# Fitting a minibinder to a bacterial dUTPase

A site made of strands and loops poses a mixed chemical problem: a binder must cover hydrophobic side chains while replacing the water around charges and exposed backbone. Here the site belongs to deoxyuridine 5'-triphosphate nucleotidohydrolase (dUTPase) from Francisella tularensis subsp. holarctica, and the binder has 79 residues. All structures and outcomes are computed, and none comes from an experiment.

Target sequence: MKVELKILNKELIKELPGYATEGSAAIDLRACISESIYLKSGECKLIATGIAINIANPNYAAMILPRSGLGHKKGLVLGNGTGLIDSDYQGELMVSCFNRSQETIEIEPLMRFAQLVIVPVVQANFEIVEDFSQQSVRATGGFGHTGV

Starting binder: MTFKEQLLQQIEKYRKEFVGKDENGEQMYRGAKSILDNSPAQAEKNLQYHIDNYGGILTEEALSAAESILQWIKDYVAQ

Structure prediction before any mutation:
């Protein structure tokens, strides 16, 4: 599928983001900053990526996730848990960076500090009901009278 | 004046509420400027997203400024 990508800061962003291999699920996001930002233990700071995307197709969204190595080893995670990007959002992608470790984390200019994945989504048509139209085996719960 | 020129004036009116305080305000100011090339309707959508998702880590002054800019855009769209 085609997703438009706009480079908002061509002074800092010199390389196009891309998938590392044919099997890669995500592209890396880089910290679009001119000087290092330091996160003390428990701090949350907003860092721009210098890019925007246009998914345009409402059957898809994007998710911003922590990089597994940085999250596991250094405790750099996302302050909002997961960044959900709607198909019609065209603003700069921003990452809420949270340091869950006991050590200060340095985020250097252009550091790969998060990742972006495009995912299929479904907008459901919810029907409000009093009871489900069919019972599951689990919902009927084995023995309502087997307390014996 | 074009929408872009008027929006820039609104953003610059509140520059000091964002810049020179902390990194979160400065990044939000940058995010607000990233919408200058948007249509009015898209600018509203993008700034609303920024406030909803990132507003909680801003100072009161920066959040109030961002909300004021958003309200100005909403008024522009409604005319």
């Amino acid at each position: 599928m085609k997703v438009e990508l706009k480079i908002l800061n061509k002074e800092l962003i010199k390389e196009l983001p891309g998938y590392a291999t044919e099997g890669s699920a995500a592209i890396d996001l880089r910290a679009c900053i001119s000087e290092s930002i330091y996160l003390k233990s428990g701090e949350c700071k907003l860092i721009a990526t210098g890019i925007a995307i246009n998914i345009a197709n409402p059957n898809y969204a994007a998710m911003i996730l922590p990089r597994s190595g940085l999250g596991h080893k250094k405790g750099l995670v996302l302050g909002n848990g997961t960044g959900l990007i709607d198909s019609d959002y065209q603003g700069e992608l921003m990452v809420s960076c949270f340091n869950r470790s006991q050590e200060t984390i340095e985020i250097e200019p252009l550091m790969r500090f998060a990742q972006l994945v495009i995912v299929p989504v479904v907008q459901a048509n919810f029907e409000i009901v009093e009871d489900f139209s069919q019972q599951s085996v689990r919902a009927t719960g084995g023995f309502g009278h087997t307390g014996v | 004046m074009t929408f872009k020129e008027q929006l820039l004036q609104q953003i610059e009116k509140y520059r000091k509420e964002f810049v020179g305080k902390d990194e979160n305000g400065e990044q939000m100011y940058r995010g607000a400027k990233s919408i200058l090339d948007n249509s009015p309707a898209q600018a509203e959508k993008n700034l609303q997203y920024h406030i909803d998702n990132y507003g909680g880590i801003l100072t009161e002054e920066a959040l109030s400024a961002a909300e004021s800019i958003l309200q100005w855009i909403k008024d522009y769209v409604a005319q």

Each trial mutates the current lead, the best design so far. Residues belong to the binder unless labelled as the target's.

## Trial 1: Q42N/Y54Q/I57L

These mutations alter helix 3 and the following loop. The starting design cannot be placed reliably on the target, so its contacts are unknown. With them installed, the binder is predicted to be inferior. Its placement stays uncertain, leaving no structural explanation, and the start remains the current lead.

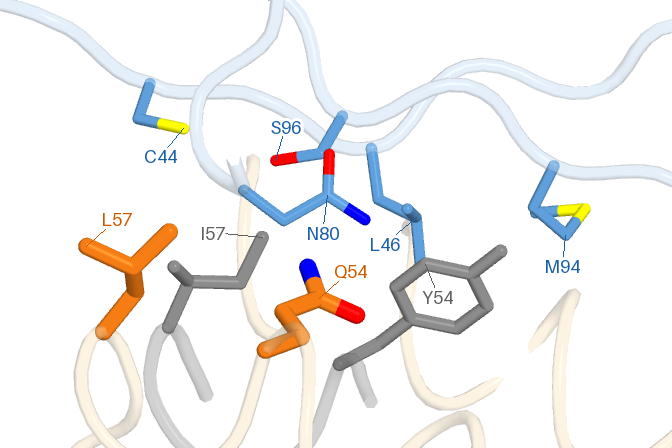
Y54Q and I57L near target C44, L46 and M94, with old side chains gray, new ones orange and target residues blue. These views use one predicted model apiece and draw its polar contacts as dashes; only those that persist from model to model count as bonds in the text.

## Trial 2: N46D/Y49R/N53Q/Y54F

All four positions lie in helix 3, with no established contacts. Predicted affinity following these mutations turns out higher, and they are kept.

A defined interface appears. D46 hydrogen-bonds to the backbone of target Q90 and G91, R49 forms a salt bridge with target D86, and Q53 hydrogen-bonds to target N80. F54 rests against target L46, M94 and S96. Polar anchors beside a hydrophobic contact plausibly settle the helix, though no single mutation can be credited.

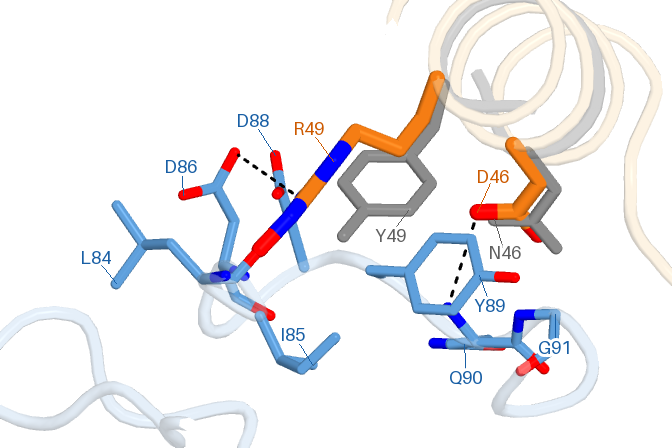
N46D and Y49R beside target D86, Y89, Q90 and G91.

## Trial 3: L7F/H50L/W72F

H50 in helix 3 touches and hydrogen-bonds to target Y89, while L7 (helix 1) and W72 (helix 4) make no lasting contact. Of the current lead and this variant, the better predicted binder is the variant by far, so it takes over.

L50 still lies against target Y89, without the hydrogen bond. Leucine may suit that ring better, or the two phenylalanines may improve the binder's own packing.

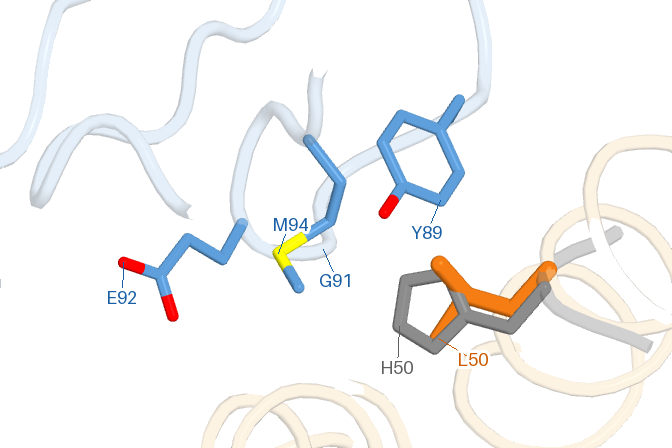
H50L beside target Y89 and M94.

## Trial 4: V19K/N38F/L50P

Loop residue V19 has no steady partner, loop residue N38 grazes target K6 and Q90, and L50 meets target Y89. In silico, these mutations should leave affinity about the same, and they are set aside.

F38 leans on target Q90 and P50 keeps the tyrosine contact. Proline usually strains a helix, so gains and losses may cancel.

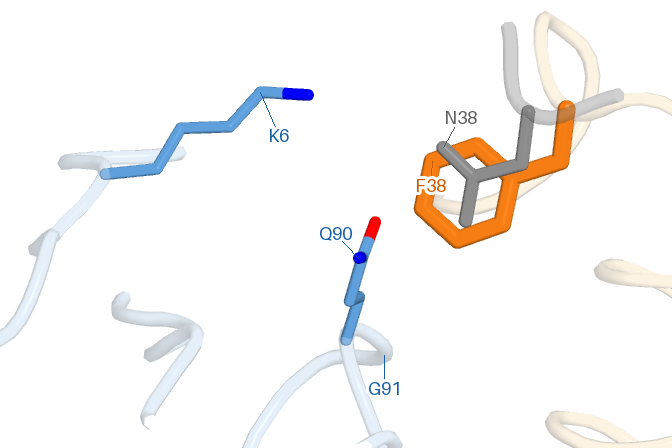
N38F near target K6, Q90 and G91.

## Trial 5: S34Y

S34 in helix 2 hydrogen-bonds to the backbone of target E92. The variant's predicted affinity decreases, so serine stays.

Tyrosine reaches target L8 but gives up the original bond, and N24 loses its bond to target C44. The larger ring probably displaces the helix.

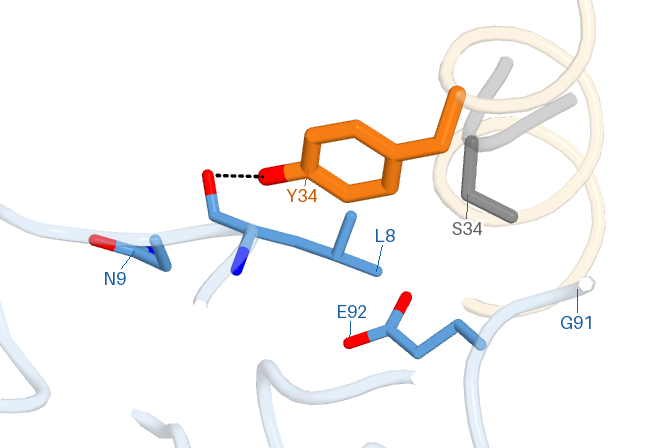
S34Y near target L8 and E92.

## Trial 6: E23L/N24D/L50V

In helix 2, E23 pairs with the charge of target K45, and N24 hydrogen-bonds to the backbone of target C44 and L46. L50 touches target Y89. With these mutations installed, the binder is expected to prove inferior, and they are dropped.

L23 contacts target I37 and V50 reaches target M94, but the salt bridge and the bond to target C44 disappear. Extra hydrophobic contact apparently fails to repay the polar losses.

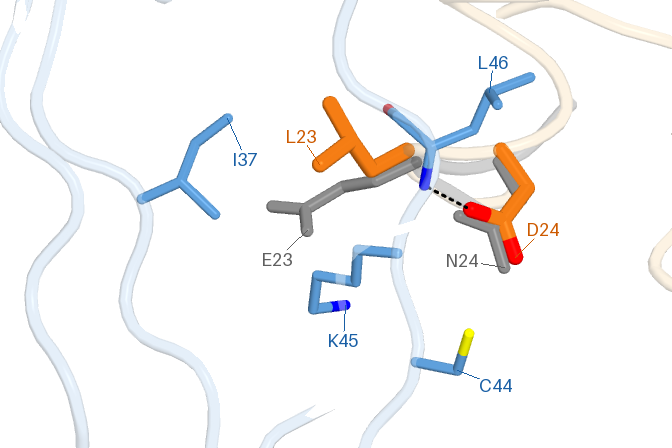
N24D and E23L beside target I37, C44, K45 and L46.

## Trial 7: N38H

N38 only brushes target K6 and Q90. Modelled affinity following N38H turns out higher, and histidine joins the current lead.

H38 settles against target Q90, and R49 gains a backbone hydrogen bond to target L84. The ring likely offers more contact surface than asparagine.

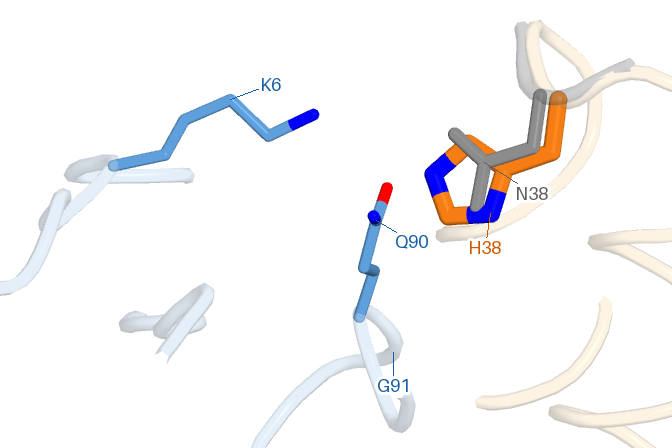
N38H near target K6, Q90 and G91.

## Trial 8: L8N/I35D/H38N/F72W

H38 rests on target Q90, I35 in helix 2 skims target G91, and L8 and F72 lack steady target contacts. Of the two designs, the current lead is predicted to bind far better and is retained.

N38 returns to a glancing contact, and D35 gains none. Making positions 8 and 35 polar may also weaken the binder's core.

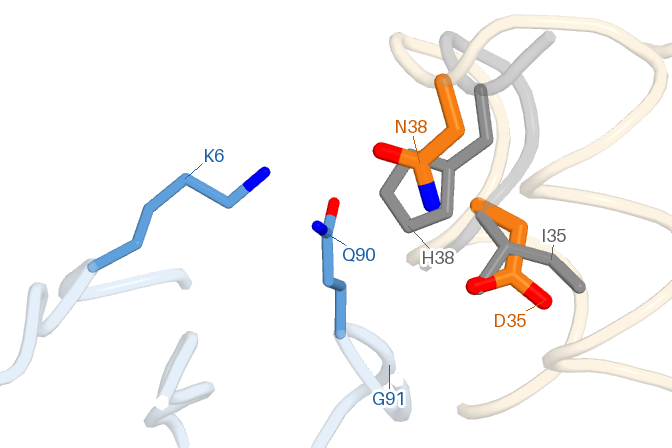
H38N and I35D near target K6, Q90 and G91.

## Trial 9: S39P/S64E/D75E

S39 in a loop and S64 and D75 in helix 4 have no regular target partners. In silico, these mutations should hardly alter affinity, and they are not kept.

The new residues also stay clear of the target, which probably explains the tie.

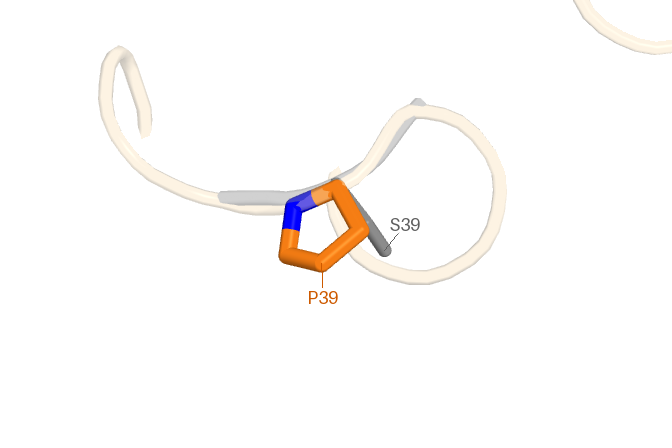
S39P, with no target residue close enough to show.

## Trial 10: R30Q

R30 in helix 2 forms a salt bridge with target E92, bonds to the backbone of target C32 and touches target A48. The variant's predicted affinity is roughly maintained, and the current lead stands.

Q30 merely grazes target E92. D46 regains a bond to target G91, which may compensate. Exposed salt bridges can also be worth little, because water competes for both charges.

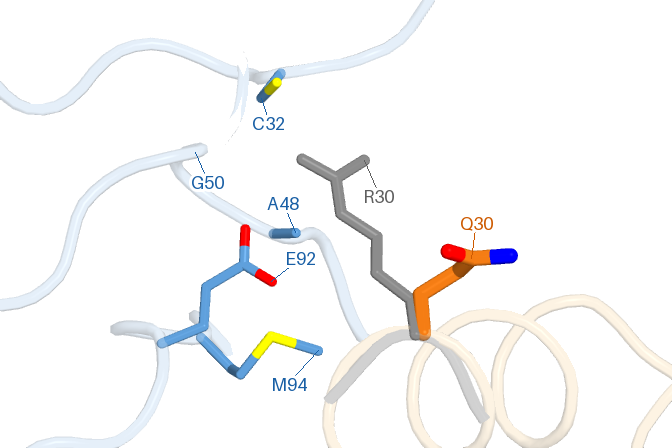
R30Q near target C32, A48 and E92.

## Trial 11: A32L/K33Q/A62V

A32 and K33 in helix 2 and A62 in helix 4 make no persistent target contact. Of the two designs, the better predicted binder is narrowly the variant, which is carried forward.

The replacements do not engage the target either, although S34 now nestles against target E92. Any benefit is probably indirect.

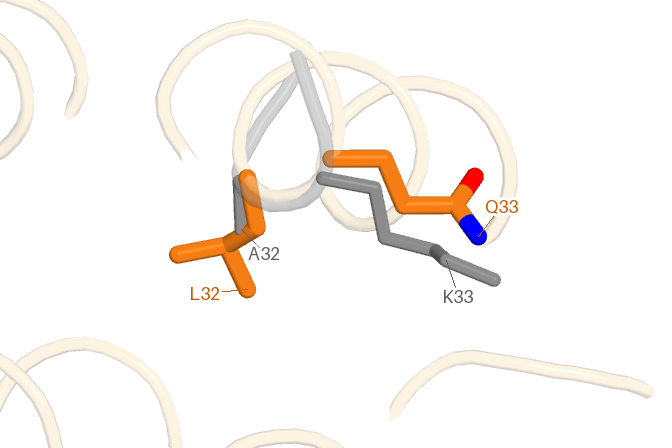
A32L and K33Q, with no target residue near enough to draw.

## Trial 12: N24I

N24 bonds to the backbone of target C44 and L46 and touches target K45. In silico, N24I should lower affinity sharply, so asparagine stays.

Isoleucine makes only faint contact. An amide can both donate and accept hydrogen bonds, which likely suits this strand: aspartate kept part of the pairing, and isoleucine keeps none.

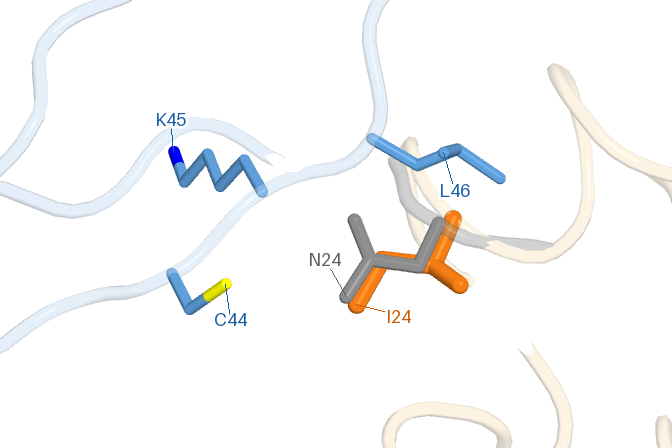
N24I beside target C44, K45 and L46.

## Trial 13: S34N/D46Q/I57V

S34 and D46 bond to the backbone of target E92 and Q90 respectively, while I57 covers target C44 and L46. With these mutations installed, the binder is predicted to be far inferior, and they are discarded.

Q46 adds backbone bonds, but N34 bonds to target E92 without holding its backbone, and V57 loses target L46. Altered side-chain lengths may spoil the fit despite the extra bonds.

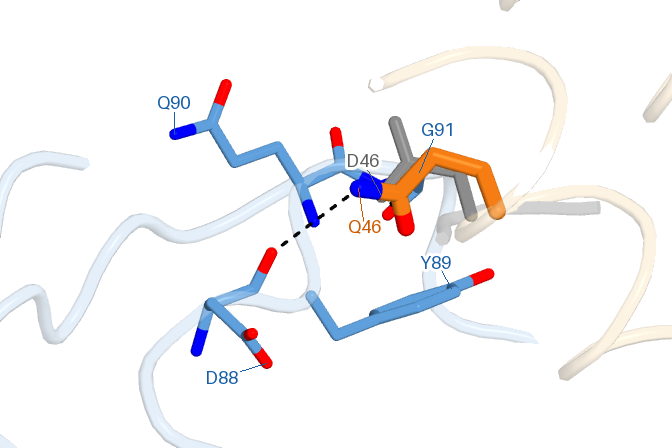
D46Q beside target D88, Y89, Q90 and G91.

## Trial 14: D46L

D46 sits against target Y89 and Q90, bonding to the latter's backbone. Computed affinity following D46L turns out much lower, and aspartate remains.

The binder can no longer be placed reliably. Leucine is similar in shape but its side chain cannot hydrogen-bond, suggesting that this target loop needs a polar partner.

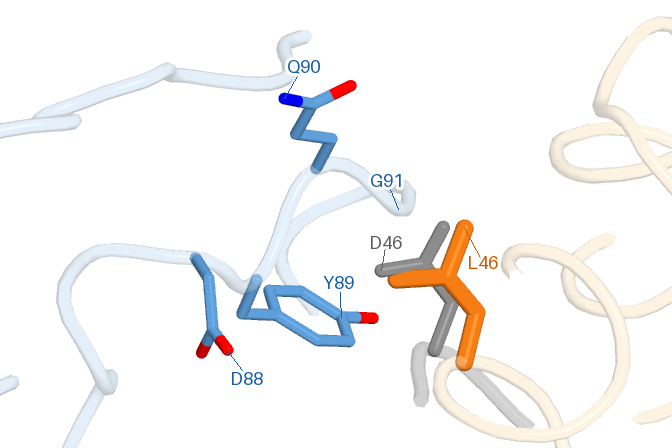
D46L near target D88, Y89, Q90 and G91.

## Trial 15: E23I/R30K/Q53Y

E23 and R30 form salt bridges with target K45 and E92, and Q53 bonds to target N80 and L84. Of the two designs, neither is predicted to bind clearly better, so the current lead stays.

Both bridges vanish, though I23 keeps its packing and K30 its backbone bond. Y53 bonds to target L84 and D86 and touches target I85 and Y89, perhaps offsetting the losses.

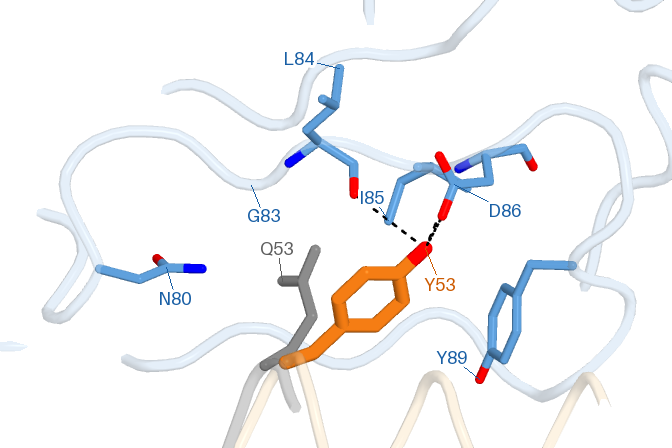
Q53Y near target L84, I85, D86 and Y89.

## Trial 16: Q42R

Q42 in helix 3 bonds to the backbone of target D88 and touches target Q90. In silico, Q42R should lower affinity greatly, and it is dropped.

R42 keeps both contacts, but binder K45 loses its salt bridge to target D88. Another positive charge near binder K45 and R49 may disturb their arrangement.

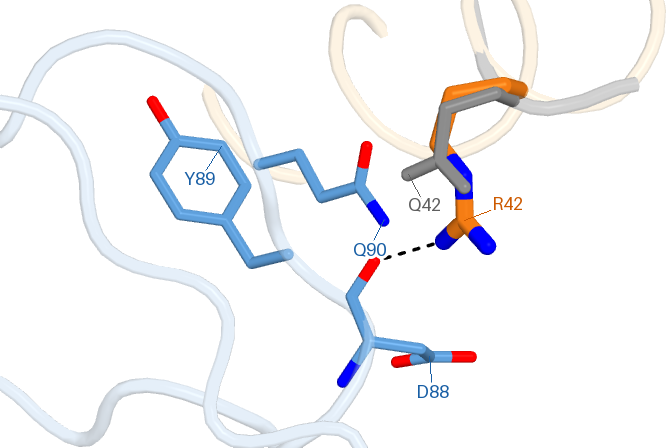
Q42R beside target D88, Y89 and Q90.

## Trial 17: Q53Y

Q53, which links target N80 and the backbone of target L84, now changes alone. The variant's predicted affinity decreases, and glutamine is retained.

Y53 keeps the backbone bond and touches target T82, but loses target N80. It also lacks the bonds to target D86 seen in trial 15, so tyrosine's fit seems to depend on the accompanying mutations.

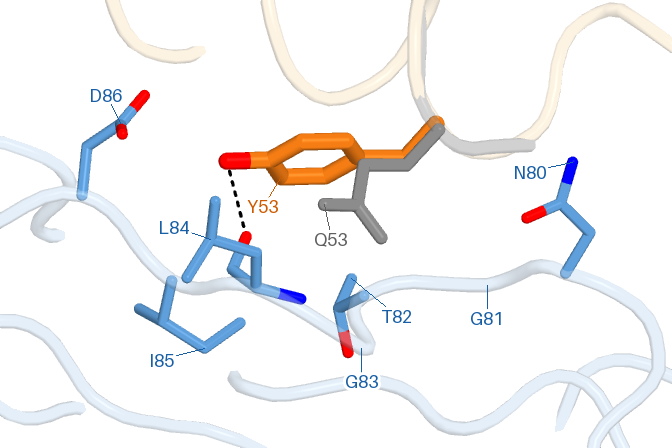
Q53Y near target N80, T82 and L84.

## The resulting design

The overall best is the trial 11 design, predicted to bind far better than the start, with a confidently modelled interface. It combines N46D/Y49R/N53Q/Y54F, L7F/H50L/W72F, N38H and A32L/K33Q/A62V.

Final binder: MTFKEQFLQQIEKYRKEFVGKDENGEQMYRGLQSILDHSPAQAEKDLQRLIDQFGGILTEEVLSAAESILQFIKDYVAQ

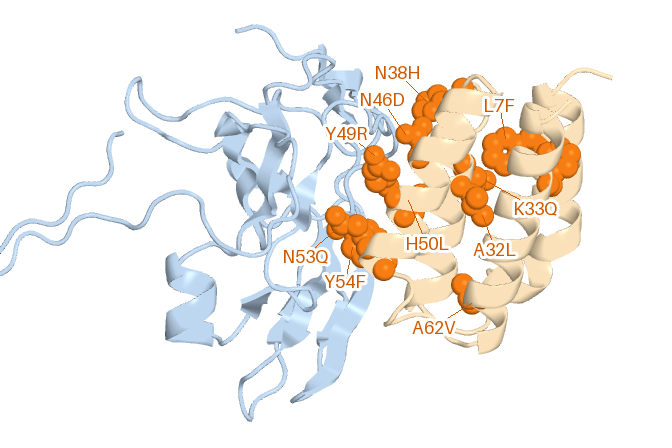
The whole complex, with the target pale blue, the binder pale orange and side chains that differ from the start as orange spheres.

## What this target wants

The predictions favor polar side chains sized to meet exposed target backbone: asparagine at 24, serine at 34, aspartate at 46, and glutamine at 42 and 53. Histidine is favored at 38, against target Q90.

The favored design also covers target Y89 with L50, and the hydrophobic patch around target L46 with F54 and I57. Binder K45 and R49 answer target D88 and D86, while E23 pairs with target K45. None of these choices is tested alone, and position 30 tolerates change despite its contacts.

The predictions disfavor hydrophobic replacements at 24 or 46, arginine at 42, and tyrosine introduced alone at 34 or 53. Added contacts tend not to help when they displace existing polar anchors.